Interviewer: What is the target, and where is the site?

Designer: It is adenosylmethionine--8-amino-7-oxononanoate transaminase from Neisseria flavescens. The site spans strands and loops rich in nonpolar residues, with a charged edge beside a helix. All structures and binding outcomes here are computed rather than measured.

Interviewer: The target sequence is: MKSLRDLVEQGNYLQLNMQAFRQILAEKDYVKEVRVLGAIGVVEMKSAVNMKTLVPRFVEQGVWIRPFGKLVYVMPPFVIKDDELQKLTEGMILALTQEYEH

The starting antibody Fv is: VH: QVQLVQSGAEVKKPGASVKVSCKASGYTFDLVYINWVRQAPGQGLEWMGLIILANGYTNYAQKLQGRVTMTTDTSTSTAYMELRSLRSDDTAVYYCARSDLLTRSEYWGQGTLVTVSS VL: DIQMTQSPSSLSASVGDRVTITCKASQNIKKYLGWYQQKPGKAPKRLIYSASTLDSGVPSRFSGSGSGTEFTLTISNLQPEDFATYYCQQTYQTPYTFGQGTKLEIK

Folding the sequences together gives this model.
Amino acid sequence: MKSLRDLVEQGNYLQLNMQAFRQILAEKDYVKEVRVLGAIGVVEMKSAVNMKTLVPRFVEQGVWIRPFGKLVYVMPPFVIKDDELQKLTEGMILALTQEYEH
Amino acid sequence: QVQLVQSGAEVKKPGASVKVSCKASGYTFDLVYINWVRQAPGQGLEWMGLIILANGYTNYAQKLQGRVTMTTDTSTSTAYMELRSLRSDDTAVYYCARSDLLTRSEYWGQGTLVTVSS
Amino acid sequence: DIQMTQSPSSLSASVGDRVTITCKASQNIKKYLGWYQQKPGKAPKRLIYSASTLDSGVPSRFSGSGSGTEFTLTISNLQPEDFATYYCQQTYQTPYTFGQGTKLEIK
Repeated sequence: MKSLRDLVEQGNYLQLNMQAFRQILAEKDYVKEVRVLGAIGVVEMKSAVNMKTLVPRFVEQGVWIRPFGKLVYVMPPFVIKDDELQKLTEGMILALTQEYEH
Repeated sequence: QVQLVQSGAEVKKPGASVKVSCKASGYTFDLVYINWVRQAPGQGLEWMGLIILANGYTNYAQKLQGRVTMTTDTSTSTAYMELRSLRSDDTAVYYCARSDLLTRSEYWGQGTLVTVSS
Repeated sequence: DIQMTQSPSSLSASVGDRVTITCKASQNIKKYLGWYQQKPGKAPKRLIYSASTLDSGVPSRFSGSGSGTEFTLTISNLQPEDFATYYCQQTYQTPYTFGQGTKLEIK
């Protein structure tokens, strides 16, 4: 069975998911900018993150993300499945929301 | 500082292929991507595609699909762009541009003139 | 594909003038817009990214504004070295399309 990636056309799930991810996070008061390319997402925060509080939230969401200063980013393999990408992007959004909006 | 040095000018006949190289120094992060941009004589800039260094992900302009291949050799910090089935309207200066998703830095190569003539 | 349309296609101005170049996108690209300067025989140079953020080493007489579908590059106190062609480029989604360019000639 061939990968759906081999049959992907304009408007595929990867592009739409990453566009939505960027749109949601780029509007947050604590985010300076979001950069997406393929399945890569870079969230640049306005201030350095608190790794002691943020990293556990990523673990709780089942995503393995290590921040670097003001940067929170992911680089999954380019063959990532749709449900895996959804879990990753939703998990990042939820963790950041929990860290900064309560 | 980062420098990008491209391979030298080439003259090709229609139907041939060309492979342009772009060698970088100062590579420090896996989130670097290389854009390829061309400019026909007296014309504007045309985005051709990109390749992400870390994982080899590519995205090509639709008009070039099937004729272009972009690759990298991370051991030499070199990116390659191969354009096949050349036609006279592929005559252009070909640029590589290295962008860093983390730092937002961007560096351009000097350009490679490819002339396609009978 | 997102179309980028620049205006004017060319303009002439004198040293000391203030000039404005406009770029329109065929759809909402938020702030994911860069401005480039290209001098004859040289590679393009990015001046501005994210619509309004000046790149390192770019003189403050250059400024960018706009979001959504309409963007403006402004050059104040025009200098002889500003003779060049200017391009906008959207980086909202691939293909990362350029505008057709604006040639700035100094009188």

How are residues named?

Designer: Numbering is sequential along each chain. Binder residues carry VH or VL; unmarked residues are the target's. Each variant builds on the best design so far.

Interviewer: Take VH Leu53Pro, VH Ala54His, VL Lys30Tyr and VL Tyr32Ser. VH Leu53 has no steady partner, VH Ala54 meets Met75, VL Lys30 grazes Gln23, and VL Tyr32 contacts Arg22 and Val34's backbone. Will the target be bound less tightly?

Designer: No, more tightly, by prediction, so all four carry forward. VL Tyr30 lies against Ala26 and Glu27, hydrogen-bonding to the latter, and VL Ser32 bonds to Glu33. VH His54 keeps Met75. Elsewhere, VH Tyr57 gains a bond to Gln15 while VH Leu102 loses one to Arg35. Better coverage of the helix may explain the gain.

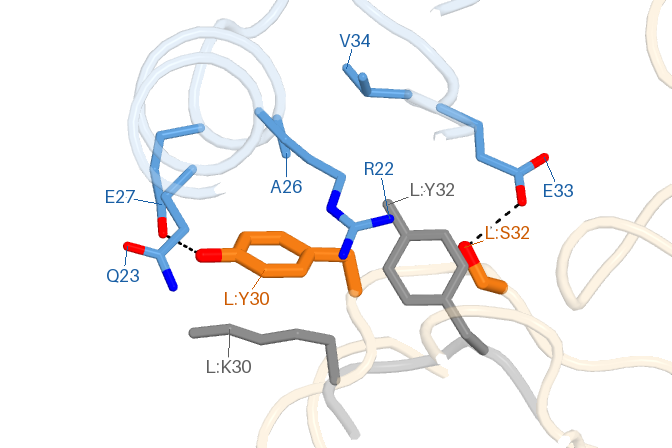
VL Tyr32Ser and VL Lys30Tyr near Arg22, Glu27 and Glu33, with old side chains gray, new ones orange and target residues blue. Each close-up shows one of several predicted models, with close polar atoms joined by dashes; the discussion ignores those that don't recur across predictions.

Interviewer: VH Tyr33 rests on Leu37, and VL Tyr96 brushes Val36 and Leu37. Is binding diminished with VH Tyr33Phe and VL Tyr96Leu?

Designer: Yes, predicted binding is diminished. VH Phe33 keeps Leu37, but VL Leu96 makes no steady contact and VH Tyr57 loses its Gln15 bond. Either tyrosine may help position the loops.

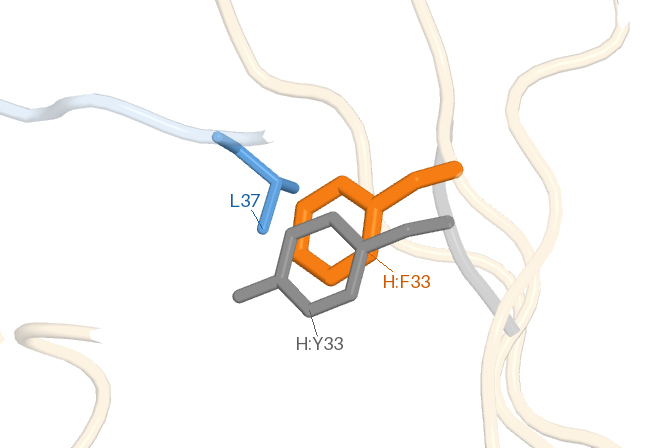
VH Tyr33Phe beside Leu37.

Interviewer: Next are VH Tyr57Val, VL Tyr30Arg, VL Ser32Trp and VL Tyr92Leu. VH Tyr57 covers Gly11 and Gly38 and bonds to Asn12 and Gln15; the VL residues bond to Glu27, Glu33 and Arg22 respectively. Summarise the consequence.

Designer: Greatly reduced predicted binding, with no reliable pose. Valine probably cannot match tyrosine's reach, and tryptophan may crowd Glu33.

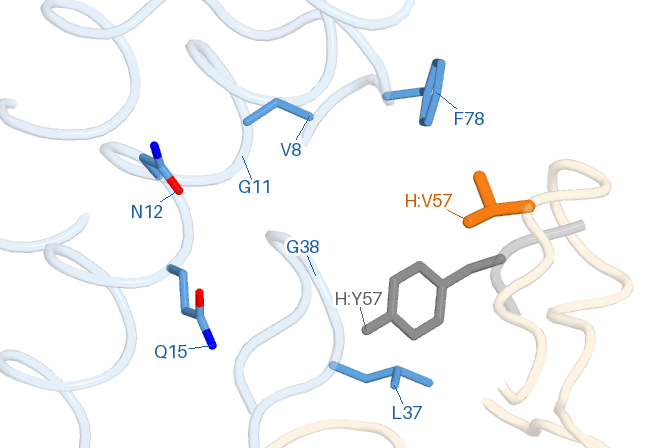
VH Tyr57Val near Asn12, Gln15 and Gly38.

Interviewer: Consider VH Tyr33Val and VH Ile52Glu, both over Leu37, with VL Tyr30Asn and VL Tyr92Phe along the helix. Will the target be held less tightly?

Designer: Yes, far less tightly in the prediction, which finds no convincing placement. Burying a carboxylate against Leu37 and Ile40 is probably costly.

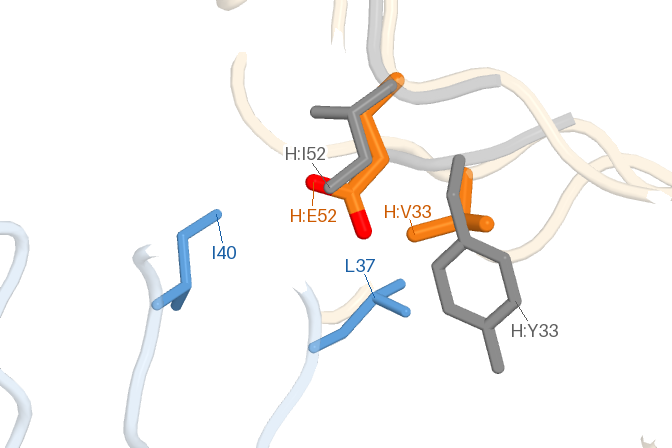
VH Ile52Glu and VH Tyr33Val near Leu37 and Ile40, overlaid on the earlier pose.

Interviewer: VH Tyr57Asp and VL Tyr96Gly replace rings near Gly38 and Leu37 respectively. Is binding diminished?

Designer: Yes, diminished in the model. Neither replacement touches the target steadily, presumably because both are too short.

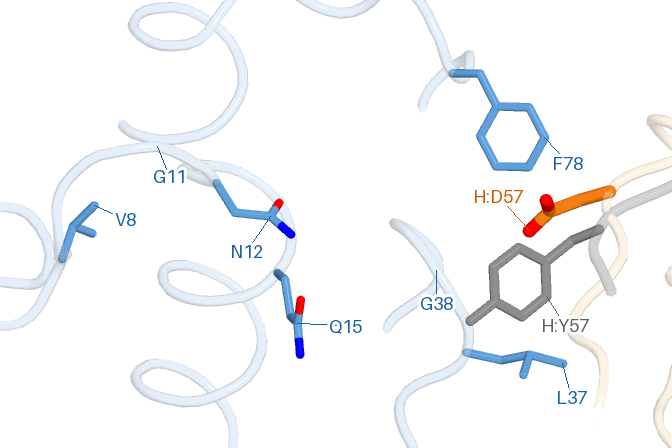
VH Tyr57Asp near Gly11, Gln15 and Gly38.

Interviewer: VH Leu102 nestles against Val42, Leu71 and Tyr73; VL Ser32 bonds to Glu33; VL Gln93 and VL Tyr96 only graze the target. Summarise the effect of VH Leu102Val, VL Ser32Asp, VL Gln93Glu and VL Tyr96Ala.

Designer: Sharply reduced computed binding, without a dependable pose. Aspartate may repel Glu33, and valine may underfill the nonpolar patch.

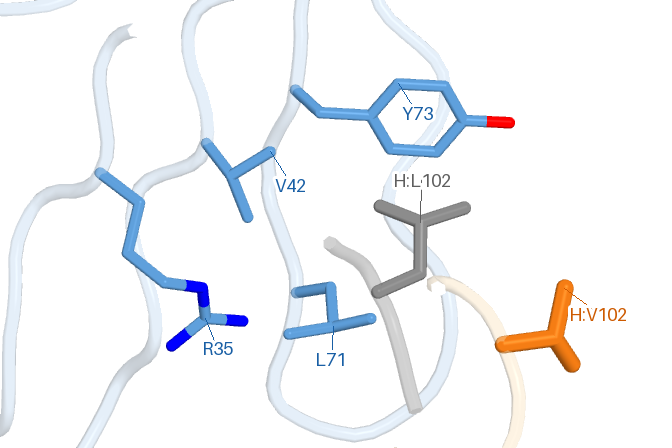
VH Leu102Val near Val42, Leu71 and Tyr73, overlaid on the earlier pose.

Interviewer: VH Ser105 has no steady contact, while VL Ser32 has Glu33. Will binding be looser after VH Ser105Gly and VL Ser32Tyr?

Designer: No, it is predicted to be about equally tight, and neither swap is kept. The restored tyrosine regains Arg22 and Val34, while VL Tyr30 trades Ala26 for Gln23. This suggests that VL Ser32 is not the main source of the earlier gain.

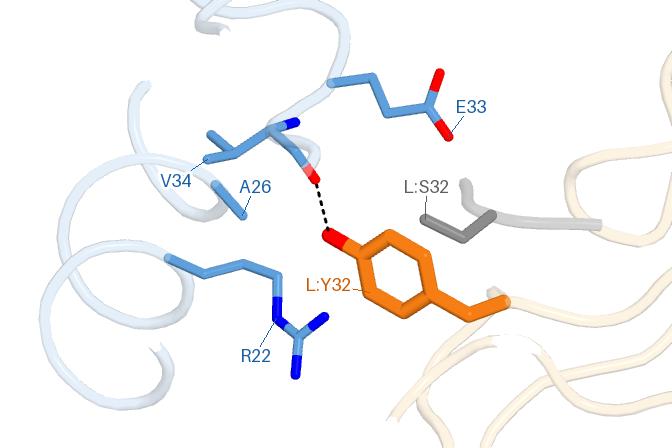
VL Ser32Tyr near Arg22, Glu33 and Val34.

Interviewer: Now VH Leu31Lys, VH Leu101Met, VL Tyr30Gln and VL Thr53Ala. Both leucines touch Ile40, the tyrosine holds Glu27, and the threonine bonds to Lys32. Is binding diminished?

Designer: No, predicted binding is roughly undiminished, though the swaps are not retained. VH Met101 keeps a backbone bond to Arg35 and touches Ile40 and Met75; VH Lys31 also touches Met75. The Glu27 and Lys32 bonds vanish, so flexible methionine may be compensating.

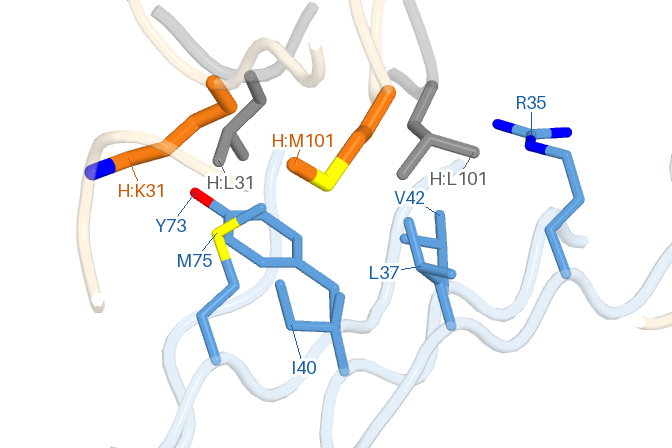
VH Leu101Met and VH Leu31Lys near Arg35, Ile40 and Met75.

Interviewer: VH Leu31Arg, VH Leu50Tyr, VH Ile52Thr and VH Tyr57Ile alter residues that together cover Leu37, Gly38, Ile40 and Met75. What is the consequence?

Designer: Much weaker modelled binding. VH Tyr50 and VL Tyr96 gain bonds to the target's backbone, but VH Arg31 loses Ile40 and VH Ile57 merely skims Gly38 and Ala39. Extra hydrogen bonds apparently cannot offset poorer nonpolar coverage.

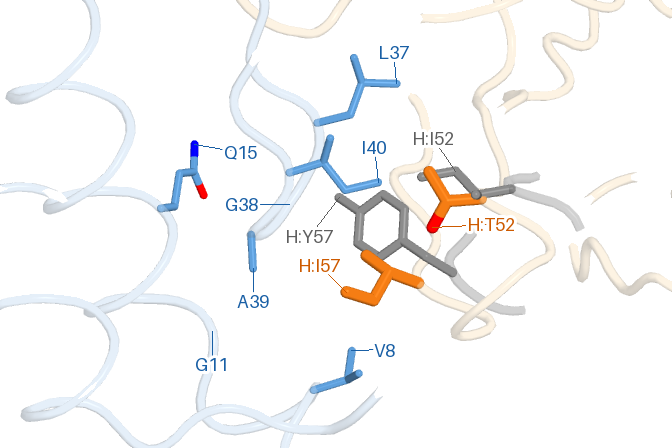
VH Tyr57Ile and VH Ile52Thr near Leu37, Gly38 and Ile40.

Interviewer: VH Arg104 forms a salt bridge with Glu33 and lies against the like-charged Arg35; VH Tyr57 covers Gly38. Will binding be less tight after VH Tyr57Ser and VH Arg104Trp?

Designer: Yes, far less tight by prediction, with no trustworthy pose. Losing the salt bridge and tyrosine's contacts probably outweighs any relief from repulsion.

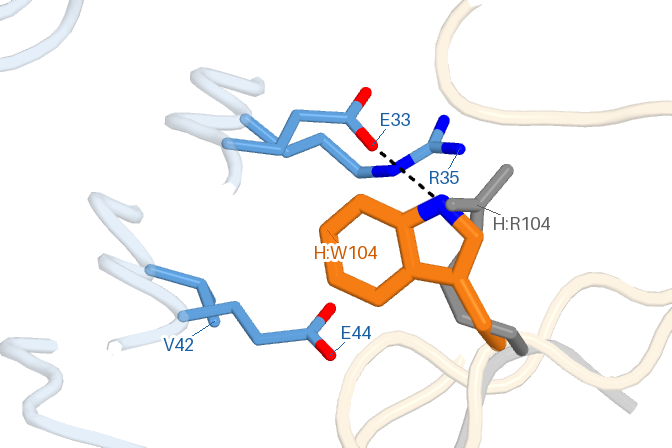
VH Arg104Trp near Glu33 and Arg35.

Interviewer: VH Asn55 touches Phe78, and VL Tyr92 holds Arg22 through packing and a backbone bond. Is binding diminished with VH Asn55Arg and VL Tyr92Phe?

Designer: No, predicted binding is enhanced, and both swaps join the best design so far. VH Arg55 lies against Ile40 and bonds to Pro76's backbone, although VH Tyr57 loses its Gln15 bond. VL Phe92 preserves both Arg22 contacts. Arginine's long stem and hydrogen-donating tip are the likelier cause, but neither swap is tested alone.

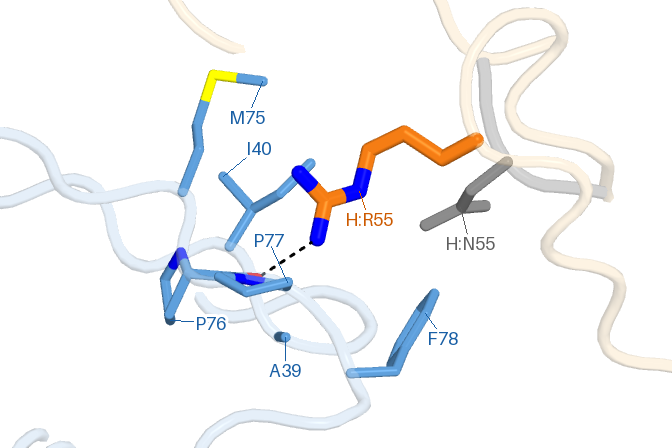
VH Asn55Arg near Ile40, Pro76 and Phe78.

Interviewer: Summarise VH Leu50Ile, VH Tyr57Pro, VH Arg104Gly and VL Tyr30Leu, where the present residues contact Leu37, Phe78, Glu33 and Glu27 respectively.

Designer: Greatly reduced predicted binding, and the placement is uncertain. Glycine cannot form the salt bridge, and proline may distort its loop.

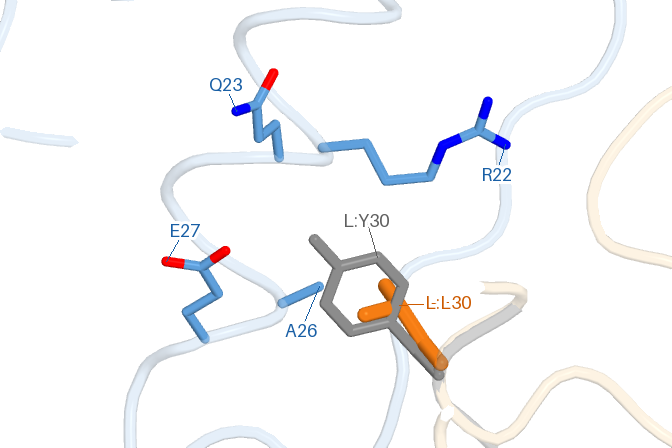
VL Tyr30Leu near Ala26 and Glu27, overlaid on the earlier pose.

Interviewer: Take VH Leu31Phe and VH Leu101His, both at Ile40, with VL Thr53Leu at Lys32 and VL Tyr96Arg beside Leu37. Will the target be bound less tightly?

Designer: Yes, far less tightly in the model, and in a different pose. VH Phe31 meets Leu16, Asn17 and Ala20, while VH His101 meets Gln86, Thr89 and Glu90. Polar groups near Leu37 may disfavor the original site.

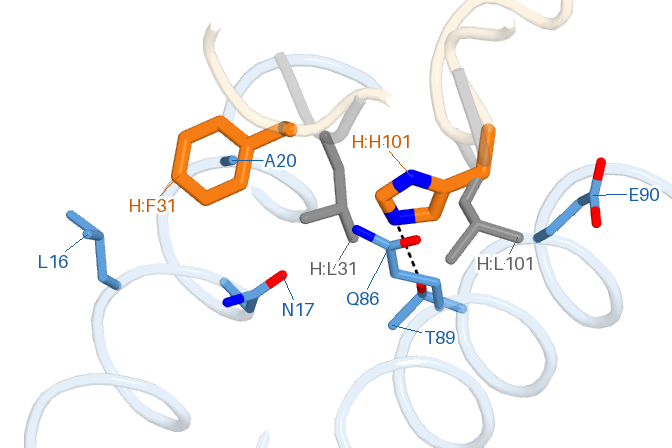
VH Leu31Phe and VH Leu101His near Leu16 and Thr89, with the earlier binder overlaid on this variant's pose.

Interviewer: VH Ile52 rests on Leu37, and VH Arg104 pairs with Glu33. Is binding diminished with VH Ile52Tyr and VH Arg104Met?

Designer: Yes, severely, by prediction, and no credible pose emerges. Methionine offers length without charge, and tyrosine may be too bulky here.

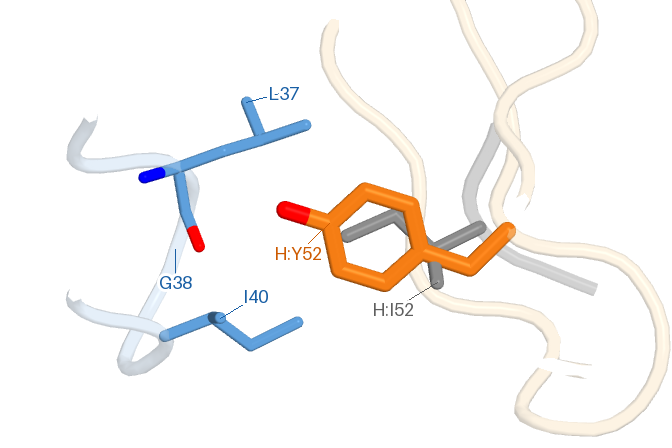
VH Ile52Tyr near Leu37 and Ile40, overlaid on the earlier pose.

Interviewer: VH Leu31Ile, VH Arg55Tyr and VH Leu101Tyr replace three neighbors of Ile40, while VL Ser50Arg replaces a partner of Glu33. Summarise the effect.

Designer: Much lower expected binding, with no settled pose. Three large replacements may overcrowd the interface, even though arginine's charge complements Glu33.

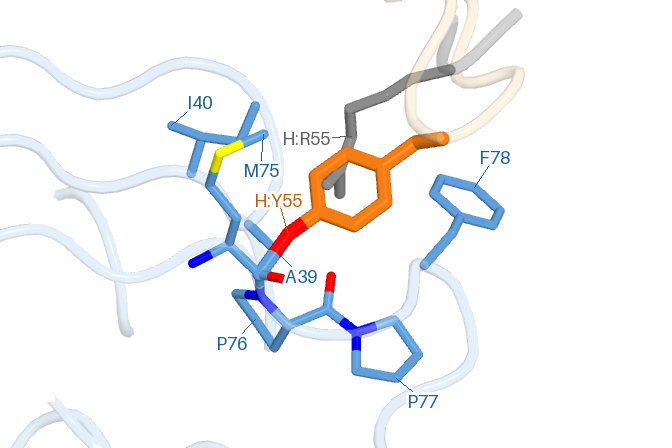
VH Arg55Tyr near Ile40 and Pro76.

Interviewer: Consider VH Arg55Lys at Pro76 and VH Tyr57Ile at Gly38 and Phe78, plus VL Thr94Ser and VL Tyr96Trp at positions grazing Leu37. Will binding be looser?

Designer: Yes, far looser as computed, and the pose is unresolved. Lysine keeps the charge but may miss the backbone bond, and isoleucine lacks tyrosine's flat face.

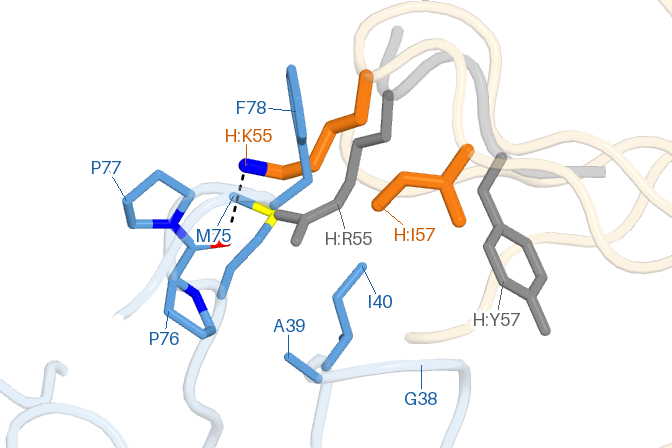
VH Arg55Lys and VH Tyr57Ile near Gly38, Pro76 and Phe78.

Interviewer: VH Tyr33Leu, VH Tyr57Met, VH Arg104Tyr and VL Phe92Asp change partners of Leu37, Gly38, Glu33 and Arg22 respectively. Is binding diminished?

Designer: Yes, predicted binding falls steeply, leaving no reliable placement. Replacing three contacting rings and the salt bridge probably costs more than aspartate could recover near Arg22.

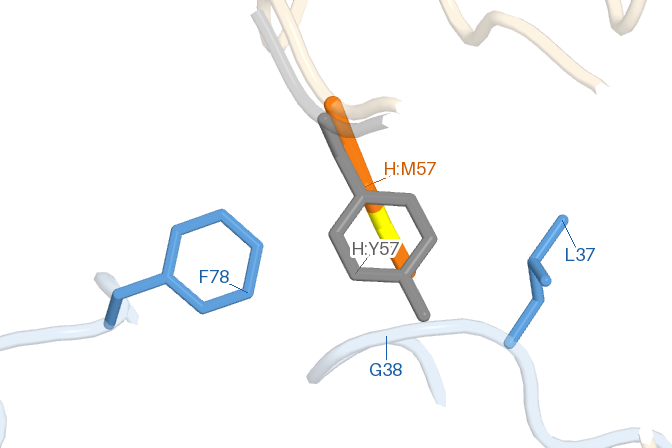
VH Tyr57Met near Gly38 and Phe78, overlaid on the earlier pose.

Interviewer: VH Tyr33 covers Leu37, and VH Arg55 reaches Ile40 and Pro76. Summarise VH Tyr33Pro with VH Arg55Lys.

Designer: Greatly reduced modelled binding, without a convincing pose. Proline may reshape the loop and uncover Leu37, though lysine could share the blame.

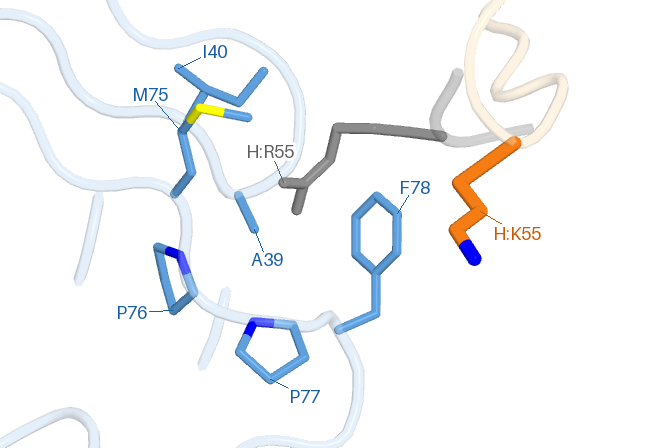
VH Arg55Lys near Ile40 and Pro76, overlaid on the earlier pose.

Interviewer: Which design is best overall?

Designer: It carries VH Leu53Pro, VH Ala54His, VH Asn55Arg, VL Lys30Tyr, VL Tyr32Ser and VL Tyr92Phe: VH: QVQLVQSGAEVKKPGASVKVSCKASGYTFDLVYINWVRQAPGQGLEWMGLIIPHRGYTNYAQKLQGRVTMTTDTSTSTAYMELRSLRSDDTAVYYCARSDLLTRSEYWGQGTLVTVSS VL: DIQMTQSPSSLSASVGDRVTITCKASQNIYKSLGWYQQKPGKAPKRLIYSASTLDSGVPSRFSGSGSGTEFTLTISNLQPEDFATYYCQQTFQTPYTFGQGTKLEIK

Its predicted binding is far better than the starting design's, with moderate confidence in the interface.

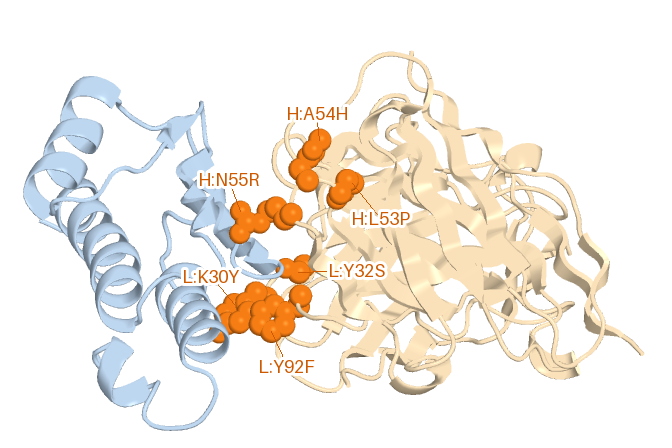
The final complex, with the target pale blue, the binder pale orange and changed side chains as orange spheres.

Interviewer: What does this target want from a binder?

Designer: The predictions favor nonpolar cover over Leu37, Ile40 and Met75, supplied by VH Leu31, VH Tyr33, VH Leu50, VH Ile52 and VH Leu101, with VH Leu102 against Val42, Leu71 and Tyr73. Around that core, they favor a flat ring at VH 57, arginine at VH 55 reaching Pro76's backbone, and arginine at VH 104 pairing with Glu33. Aromatics at VL 30 and VL 92 suit the helix, although VL 30, like VL 32, VH 31 and VH 101, tolerates some change.

They disfavor acids facing Leu37 or Glu33, extra bulk in the core, and replacing VH Tyr33, VH Tyr57, VH Arg104 or even the lightly engaged VL Tyr96. Since every variant combines swaps, each single-position preference remains an inference.